The target is a Knr4/Smi1-like domain-containing protein from Pseudomonas.

Target sequence: MDRYEDLQPDKASGLLAKLETANAQVLAALTADHSQVPADYVAFMKELGWGEVGEAAYMLYEGLLTPDQVYDEDDELPLDGILLFGDDMQGYCSGFDTNNGWVVVDIDPVSREAHQVADSFSEYIREMLNDL

Starting antibody Fv, numbered sequentially along each chain: VH: EVKLHQSGAELVNPGASVKISCKAPGYVLKRDKMEWVKQRPGHGLEWIGEIVHQNGKTNYNEKFKDKATFTADTSSNTAYMQLSSLTSDDSAVYYCAKNFTLYWGQGTTVTVSS VL: DIELTQSPSSMYASLGERVTITCKASQDIKKFLNWFQQKPGKSPKTLIYHAQRLMDGVPSRFSGSGSGQDYSLIISSLEFEDMGIYYCLQGRNRPLTFGGGTKLELK

Modelled complex:
């Protein structure tokens, strides 16, 4: 069940070294709150975890957050169905579009529009790490 | 359009302190940082440091750690920078900037009289 | 600290000319590089973030490119309103650091 065995070296001494694996309560909440949550995202949280990637290059949240948990509550955001899993610490958030097959989107910090950037979390995270 | 509004120009005596405010109409992310930047002719732009709006966590450029103090008022979306023990080297335009310098304030000119 | 070296420090160019401004980092900054414009007496205006992403409302004649240590800002066809000073800024490491600026003037 090691979807990310190839990333374990990065966990040990690389870009993922600061991540903390999610505890059982977090993992249970992810699936209980979101019955269609992608299995590759849940596996990542279990095997590698959440937190700071690299030297403040990206932040993976502990679980999925709604837009009002991440953005200023005074903003009126047309982000219905979006659940967020992280941000690049420069204003770009990333998440899932639950109304479009849970594809990975980023939220442009200027337009506030969601744009698909990957078909799956596994694809997204590997591309992001490769670009770092 | 998002505009950061800074407090007005200051004329101050050597040895005094000044407190500059920067009001945002809102923040994009609750973990957003407010950056502070100094600009002087002949010295370019210098990053003073940053403050996380929501929890007040600060990170100072080592050069300014004994000069600048950041605070924030989350209820008013206002960040503050206090400059202490002012000298002529502190005369500059000071900017706040939000979302990793995507949006800039209008600047606050501080003039330390001789 | 990461040093950013901009070239040229100043230049003259004609309307309609293609302009290229470069920024070289002292180490790999992984595209965490912004470009901003400052006109005399005005606050900075960010044009490009993450090396190549255009801010909303910035004309499409502006573009950014580069990776690693070498980055460029390109104006495909210079217009009168493009005069000012252009700066690069890196966000890879703290402290944030700035290029020395490039003053762009019309011939």
């Amino acid at each position: 069940m090691d979807r990310y065995e190839d990333l374990q070296p990065d966990k040990a001494s690389g870009l993922l070294a600061k991540l903390e694996t999610a505890n059982a309560q977090v993992l249970a909440a992810l699936t209980a709150d979101h019955s269609q949550v992608p299995a590759d995202y849940v596996a990542f949280m279990k095997e590698l975890g959440w937190g700071e990637v690299g030297e403040a290059a990206y932040m993976l949240y502990e679980g999925l957050l709604t837009p009002d948990q991440v953005y200023d509550e005074d903003d009126e955001l047309p982000l219905d169905g979006i659940l967020l899993f992280g941000d690049d610490m420069q204003g770009y958030c990333s998440g899932f579009d639950t109304n479009n097959g849970w594809v990975v989107v980023d939220i442009d910090p200027v337009s506030r529009e969601a744009h698909q950037v990957a078909d799956s979390f596994s694809e997204y995270i590997r591309e992001m790490l490769n670009d770092l | 359009e998002v505009k950061l509004h800074q407090s007005g120009a200051e004329l101050v005596n050597p040895g005094a302190s000044v407190k500059i405010s920067c009001k945002a109409p809102g923040y994009v992310l609750k973990r957003d940082k407010m950056e502070w930047v100094k600009q002087r002719p002949g010295h370019g732009l210098e990053w003073i440091g940053e403050i996380v709006h929501q929890n007040g966590k600060t990170n100072y450029n080592e050069k300014f750690k004994d000069k600048a103090t950041f605070t924030a008022d989350t209820s008013s979306n206002t960040a503050y920078m206090q400059l202490s023990s002012l000298t002529s080297d502190d005369s500059a335009v000071y900017y706040c900037a939000k979302n990793f310098t995507l949006y800039w304030g209008q600047g606050t000119t501080v003039t330390v009289s001789s | 600290d990461i040093e950013l070296t901009q070239s040229p420090s100043s230049m003259y160019a004609s309307l309609g000319e293609r302009v290229t401004i470069t920024c070289k980092a002292s180490q790999d900054i992984k595209k965490f590089l912004n470009w901003f414009q400052q006109k005399p007496g005005k606050s900075p205006k960010t044009l490009i973030y993450h090396a190549q992403r255009l801010m909303d409302g910035v004309p499409s004649r502006f573009s950014g490119s580069g990776s690693g240590q070498d980055y460029s800002l390109i104006i495909s066809s210079l217009e009168f309103e493009d005069m000012g000073i252009y700066y690069c800024l890196q966000g890879r490491n703290r402290p944030l650091t700035f290029g020395g600026g490039t003053k762009l003037e019309l011939k």

Every structure and effect reported here comes from computational prediction, not measurement.

## Trial 1

Heavy-chain Y27M (CDR-H1) and light-chain R53Y (CDR-L2) go into the starting design, which has no reliable pose and so no assignable contacts. Predicted affinity worsens. The variant is just as hard to place, leaving no structural explanation.

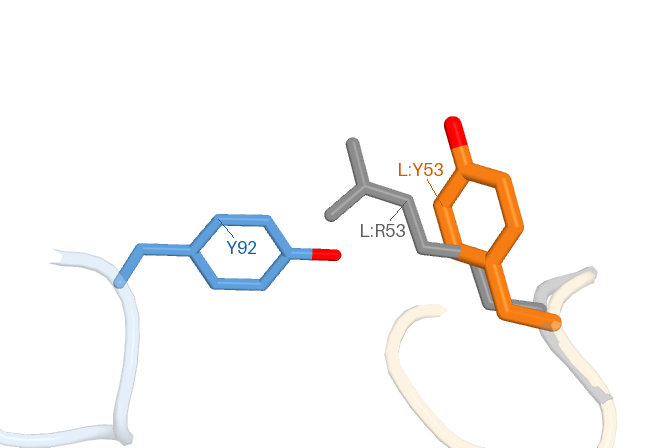
Light-chain R53Y near target Y92, with the old binder laid onto the new pose: old side chain gray, new one orange, target blue. Throughout, dashed lines are the polar contacts of just the one model drawn; the text counts only contacts that most of the models share.

## Trial 2

Heavy-chain R31K (CDR-H1) keeps a positive charge, while light-chain F32E (CDR-L1) trades a ring for an acid. Neither original has known contacts. The variant is predicted to bind more loosely than the start. Added negative charge may suit this acidic target poorly, but the pose remains uncertain.

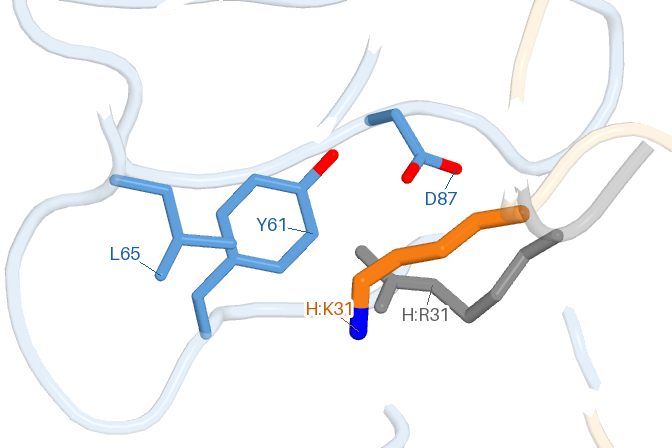
Heavy-chain R31K with target Y61, L65 and D87.

## Trial 3

Heavy-chain K30I (CDR-H1) and F100A (CDR-H3) remove a charge and a ring, again from the unplaced starting design. The complex's predicted stability is about unchanged. No dependable pose emerges, and neither mutation is kept.

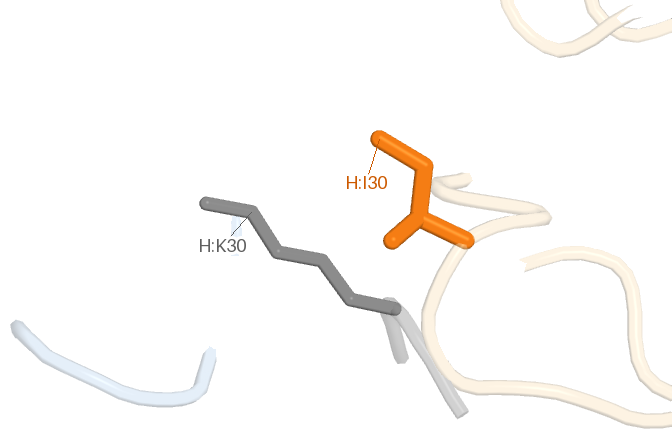
Heavy-chain K30I, with the old binder laid onto the new pose and no target residue close enough to draw.

## Trial 4

Light-chain Y49V (framework) and D56S (CDR-L2) shrink two residues whose partners are unknown. The modelled grip is less firm. With docking still unresolved, contacts cannot say why, and the start remains the current lead.

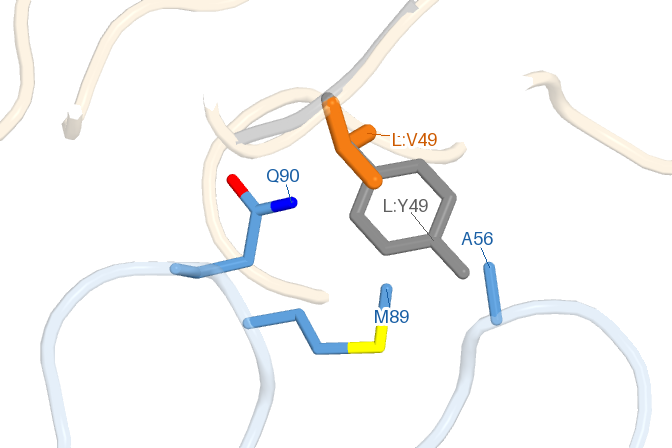
Light-chain Y49V with target A56, M89 and Q90, the old binder laid onto the new pose.

## Trial 5

Heavy-chain Q54Y (CDR-H2) adds a ring and Y103F (CDR-H3) removes a hydroxyl, both at positions without established contacts. Predicted affinity improves, and the pair becomes the current lead.

A credible pose now appears. Heavy-chain Y54 grazes target M59, while F103 has no consistent partner. An aromatic ring against methionine is plausibly favorable, though so light a contact hardly explains the gain.

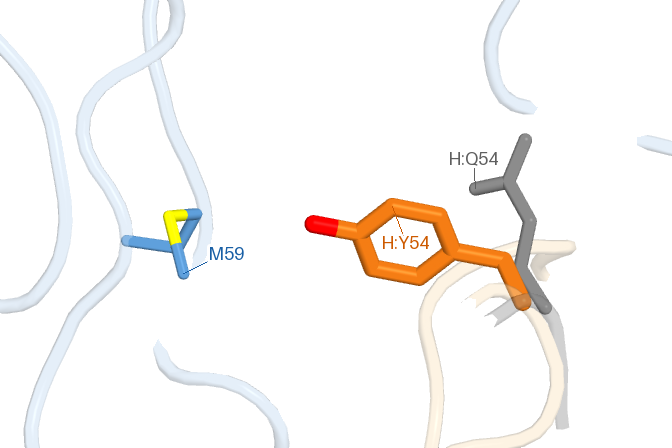
Heavy-chain Q54Y with target M59, the old binder laid onto the new pose.

## Trial 6

Heavy-chain K30R and L102D (CDR-H3) replace a lysine that hydrogen-bonds backbone to backbone with target V70 and a leucine resting on target P109. Binding is predicted to be far looser, and both are dropped.

The pose becomes unreliable. Arginine could make the same backbone bond, so suspicion falls on the aspartate, a charge placed against a nonpolar ring.

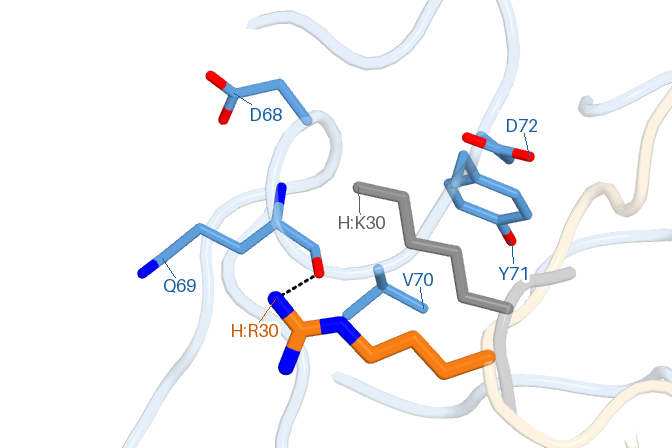
Heavy-chain K30R with target residues D68 through D72.

## Trial 7

Heavy-chain V52L (CDR-H2) enlarges a residue lying against target M89, and light-chain F32W enlarges one that just reaches target D88. Together they stabilize the modelled complex and are carried forward.

Heavy-chain L52 stays on M89, and light-chain W32 settles against target Y92. Heavy-chain R31 gains a salt bridge to target D87, while heavy-chain K33 exchanges packing on M89 for a backbone hydrogen bond with it. Either larger side chain may fill the interface better.

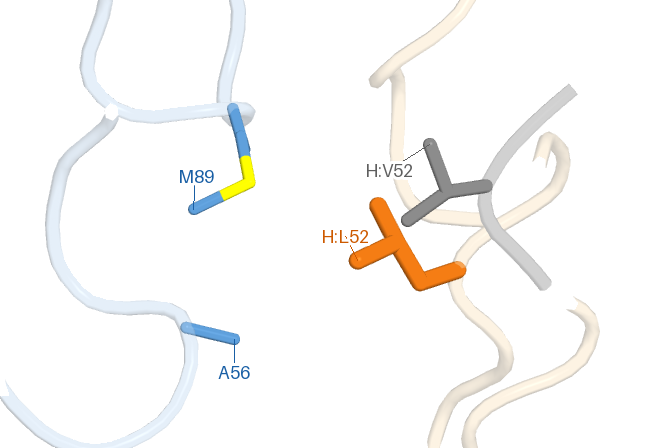
Heavy-chain V52L with target A56 and M89.

## Trial 8

Heavy-chain F103Y restores the hydroxyl to a residue with no lasting target contact. The predicted grip is about as firm as the current lead's, so F103 stays.

The tyrosine skims target P109 and V110. Elsewhere, packing shifts and the salt bridge from heavy-chain R31 to target D87 disappears. Tolerance of either ring suggests that Q54Y mattered more in trial 5.

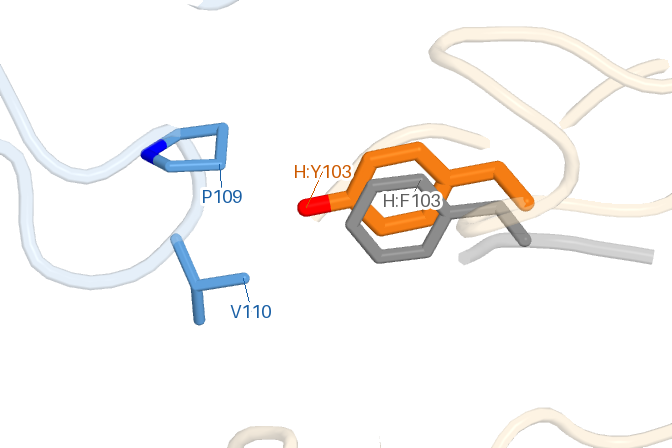
Heavy-chain F103Y with target P109 and V110.

## Trial 9

Heavy-chain L29I (CDR-H1) alters a residue packed against target V70 and Y71. It comes with light-chain M55I (CDR-L2), where methionine meets target V110, and light-chain R92K (CDR-L3), where arginine hydrogen-bonds to the target D131 backbone. Predicted affinity falls, and all are discarded.

Heavy-chain I29 keeps Y71 but trades V70 for target G91. Light-chain I55 holds V110, while K92 merely brushes target L132. Despite some new packing, light-chain W32 leaves target Y92, and salt bridges from heavy-chain K57 to target E52 and light-chain K30 to D131 break. Even conservative substitutions seem able to shift the fit.

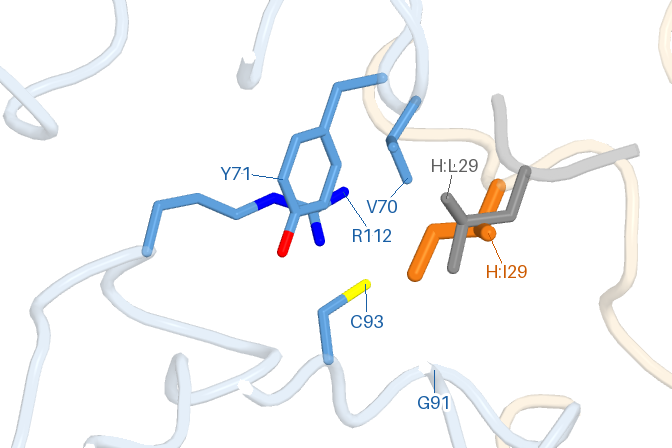
Heavy-chain L29I with target V70, Y71, G91, C93 and R112.

## Trial 10

Heavy-chain L52V shortens the residue on target M89. Light-chain K30T (CDR-L1) removes a lysine salt-bridged to target D131, and light-chain H50Y (CDR-L2) changes a residue with no regular partner. The variant is expected to bind far more weakly and is set aside.

No trustworthy pose survives. Reduced packing and a lost charge pair are both plausible causes, but cannot be separated from the tyrosine's effect.

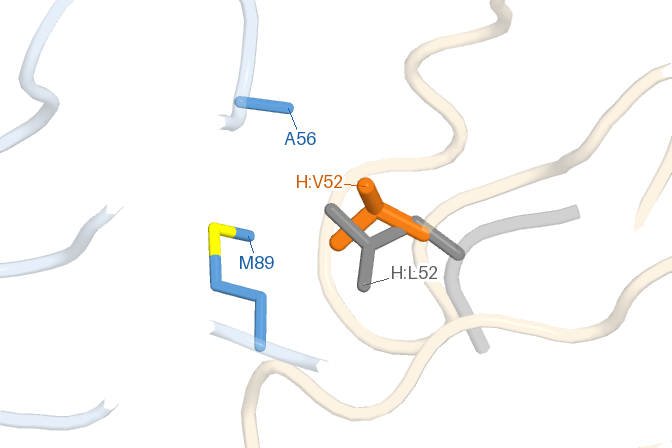
Heavy-chain L52V with target A56 and M89.

## Trial 11

Heavy-chain Y27F and N99D (CDR-H3) change residues that lightly contact target D72 and target Q90 and G91, respectively. The pair greatly destabilizes the predicted complex, so the current lead stands.

The model can no longer place the antibody with confidence. Burying a charge beside the target's Q90 loop may be costly, although the missing hydroxyl could contribute.

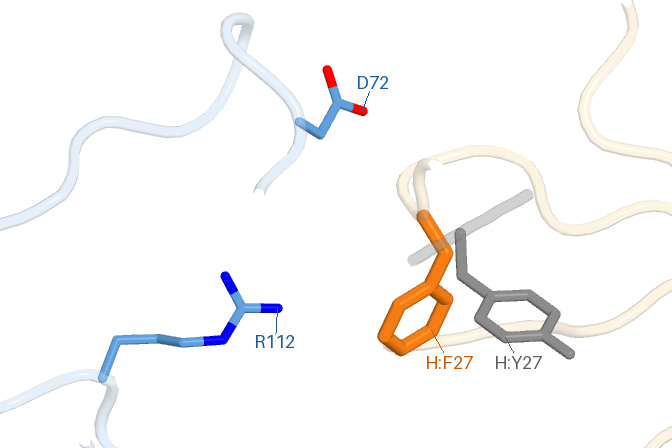
Heavy-chain Y27F with target D72 and R112.

## Trial 12

Heavy-chain R31H replaces an arginine that packs and hydrogen-bonds with target Y61 and forms a salt bridge with target D87. Heavy-chain F100A removes a ring that only grazes target Q90. The modelled grip is firmer, and both join the current lead.

Heavy-chain H31 nestles among target M59, Y61, D87 and M89, hydrogen-bonding to D87, while A100 still brushes Q90. A compact polar ring appears to suit this mixed hydrophobic and acidic site, though the alanine may share the credit.

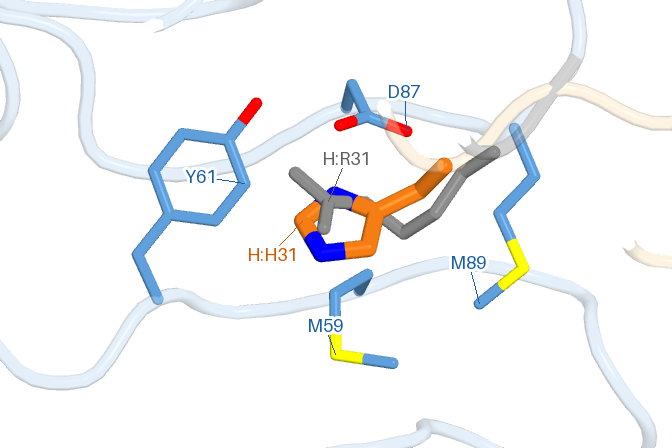
Heavy-chain R31H with target M59, Y61, D87 and M89.

## Trial 13

Heavy-chain L102V shortens the leucine covering target P109 and V110, and light-chain R94L (CDR-L3) replaces a hydrogen-bond donor to target Q90. Computed affinity declines, and neither is retained.

Heavy-chain V102 scarcely reaches V110, and light-chain L94 has no stable contact. Heavy-chain N99 also loses its bond to the Q90 backbone. These losses probably outweigh a new hydrogen bond from light-chain R53 to target Y92.

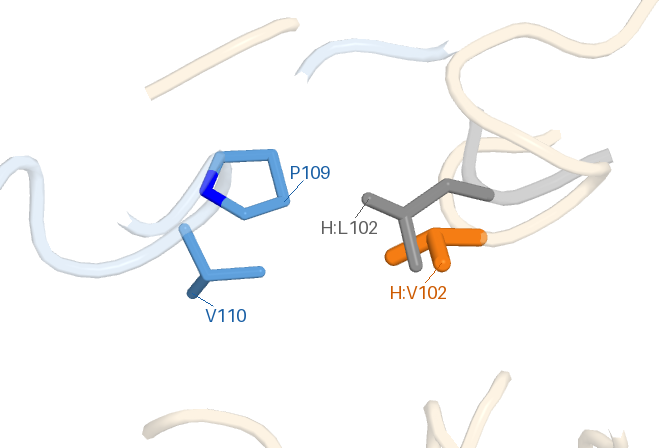
Heavy-chain L102V with target P109 and V110.

## Trial 14

Heavy-chain L52F enlarges the contact with target M89, and heavy-chain N99K replaces an asparagine that packs on target Q90 and bonds to its backbone. Predicted binding is far looser, and the current lead is unchanged.

Heavy-chain F52 touches target A56 as well as M89, and heavy-chain A100 moves against Q90. Heavy-chain K99 lies on target G91 without the hydrogen bond. Both charges tried at 99 accompany large losses, hinting that it needs a neutral residue, though neither is tested alone.

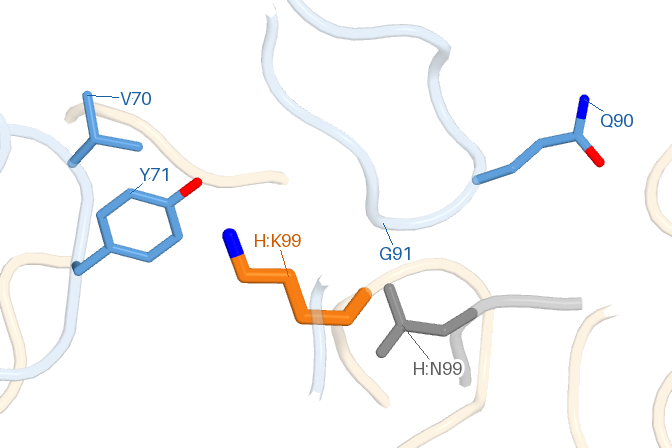
Heavy-chain N99K with target V70, Y71, Q90 and G91.

## Trial 15

Heavy-chain D32Y (CDR-H1) replaces an acid in glancing contact with target M89 and G91. This mutation alone stabilizes the predicted complex and is carried forward.

The tyrosine itself only brushes M89. However, heavy-chain V28 gains packing on target Q69 and a backbone hydrogen bond with target V70, while heavy-chain N99 loses its bond to target Q90. The benefit may be indirect, from reseating CDR-H1 or removing negative charge near an acidic surface.

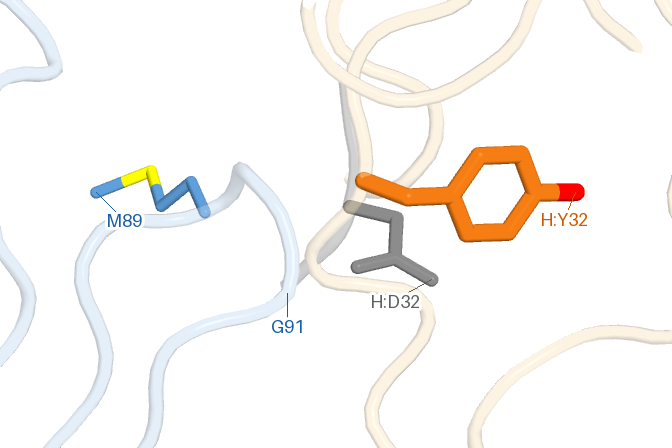
Heavy-chain D32Y with target M89 and G91.

## Trial 16

Heavy-chain L29N makes a polar residue of the leucine tucked against target Y61, L65 and V70. Light-chain R53W removes a salt bridge to target D108. The variant is predicted to hold the target less firmly and is dropped.

Heavy-chain N29 keeps only V70, taking over the backbone bond from V28, and light-chain W53 finds no steady partner. Lost hydrophobic packing and the lost charge pair probably both contribute.

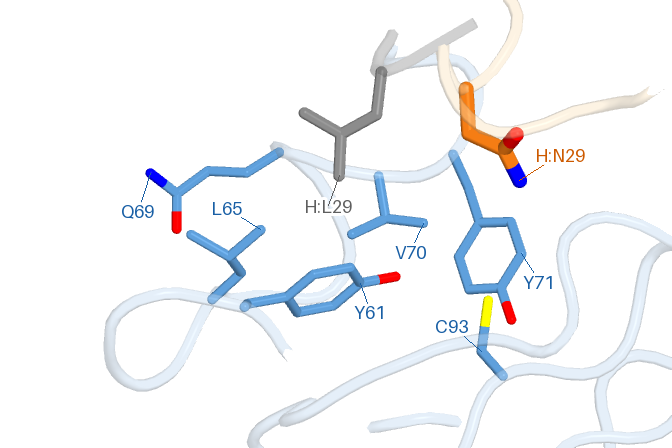
Heavy-chain L29N with target Y61, L65, Q69, V70, Y71 and C93.

## Trial 17

Heavy-chain V28K (CDR-H1) lengthens a residue that touches target Q69 and V70 and bonds to the V70 backbone. Heavy-chain K57S (CDR-H2) removes salt bridges to target E52 and E55, along with a close approach to like-charged target K18. Light-chain G91H (CDR-L3) adds a side chain where there is no persistent contact. Predicted affinity improves, and all three are kept.

Heavy-chain K28 retains the V70 bond, adds one to the target D68 backbone, and lies along target Q69, Y71 and D72. Heavy-chain S57 disengages, and light-chain H91 grazes target Q90. The lysine's reach into an acidic stretch is an attractive explanation, but relief of repulsion at K18 or the histidine could also help.

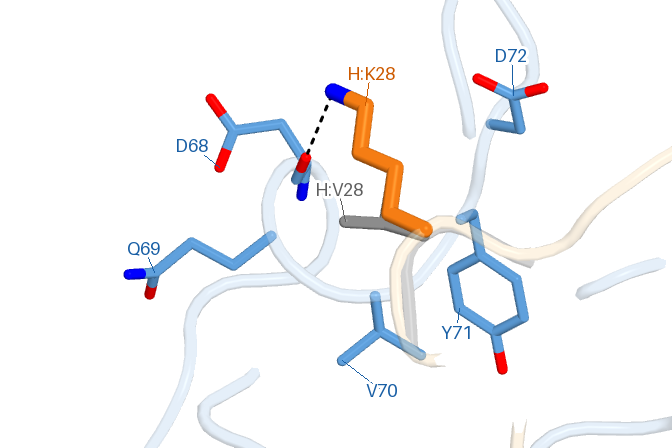
Heavy-chain V28K with target residues D68 through D72.

## What the predictions favor

The trial 17 design is the best overall, with a confidently modelled interface and far stronger predicted binding than the start. It carries heavy-chain V28K, R31H, D32Y, V52L, Q54Y, K57S, F100A and Y103F, plus light-chain F32W and G91H.

Final sequence: VH: EVKLHQSGAELVNPGASVKISCKAPGYKLKHYKMEWVKQRPGHGLEWIGEILHYNGSTNYNEKFKDKATFTADTSSNTAYMQLSSLTSDDSAVYYCAKNATLFWGQGTTVTVSS VL: DIELTQSPSSMYASLGERVTITCKASQDIKKWLNWFQQKPGKSPKTLIYHAQRLMDGVPSRFSGSGSGQDYSLIISSLEFEDMGIYYCLQHRNRPLTFGGGTKLELK

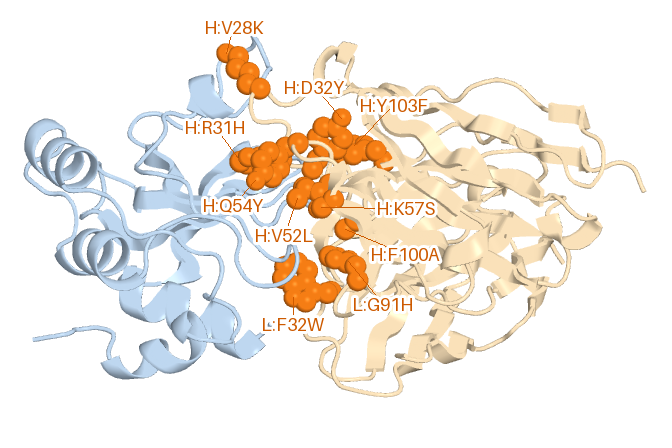
The final complex, target pale blue and binder pale orange, with side chains that differ from the start as orange spheres.

The predictions favor heavy-chain CDR-H1 running along the target's short helix around V70, with lysine at 28, leucine at 29 against target Y61, L65 and V70, and histidine at 31 bonding to target D87. Tyrosine is preferred to aspartate at heavy-chain 32, the only gain isolated to one mutation. Heavy-chain K33 and L52 engage target M89, Y54 covers target M59, neutral N99 meets target Q90, and L102 rests on target P109.

On the light chain, the models favor aromatic W32 against target Y92, and Y49 and M55 around target V110. Long basic side chains serve the polar sites: R53 pairs with target D108, K30 and R92 meet target D131, and R94 bonds to target Q90.

The predictions discourage adding acids at the interface, placing either charge at heavy-chain 99, shortening or reshaping the heavy-chain leucines at 29, 52 and 102, and replacing those light-chain basic residues. These cautions rest on combined mutations, so each remains an inference. Salt bridges are not always essential: those of heavy-chain R31 and K57 both disappear in variants predicted to bind better.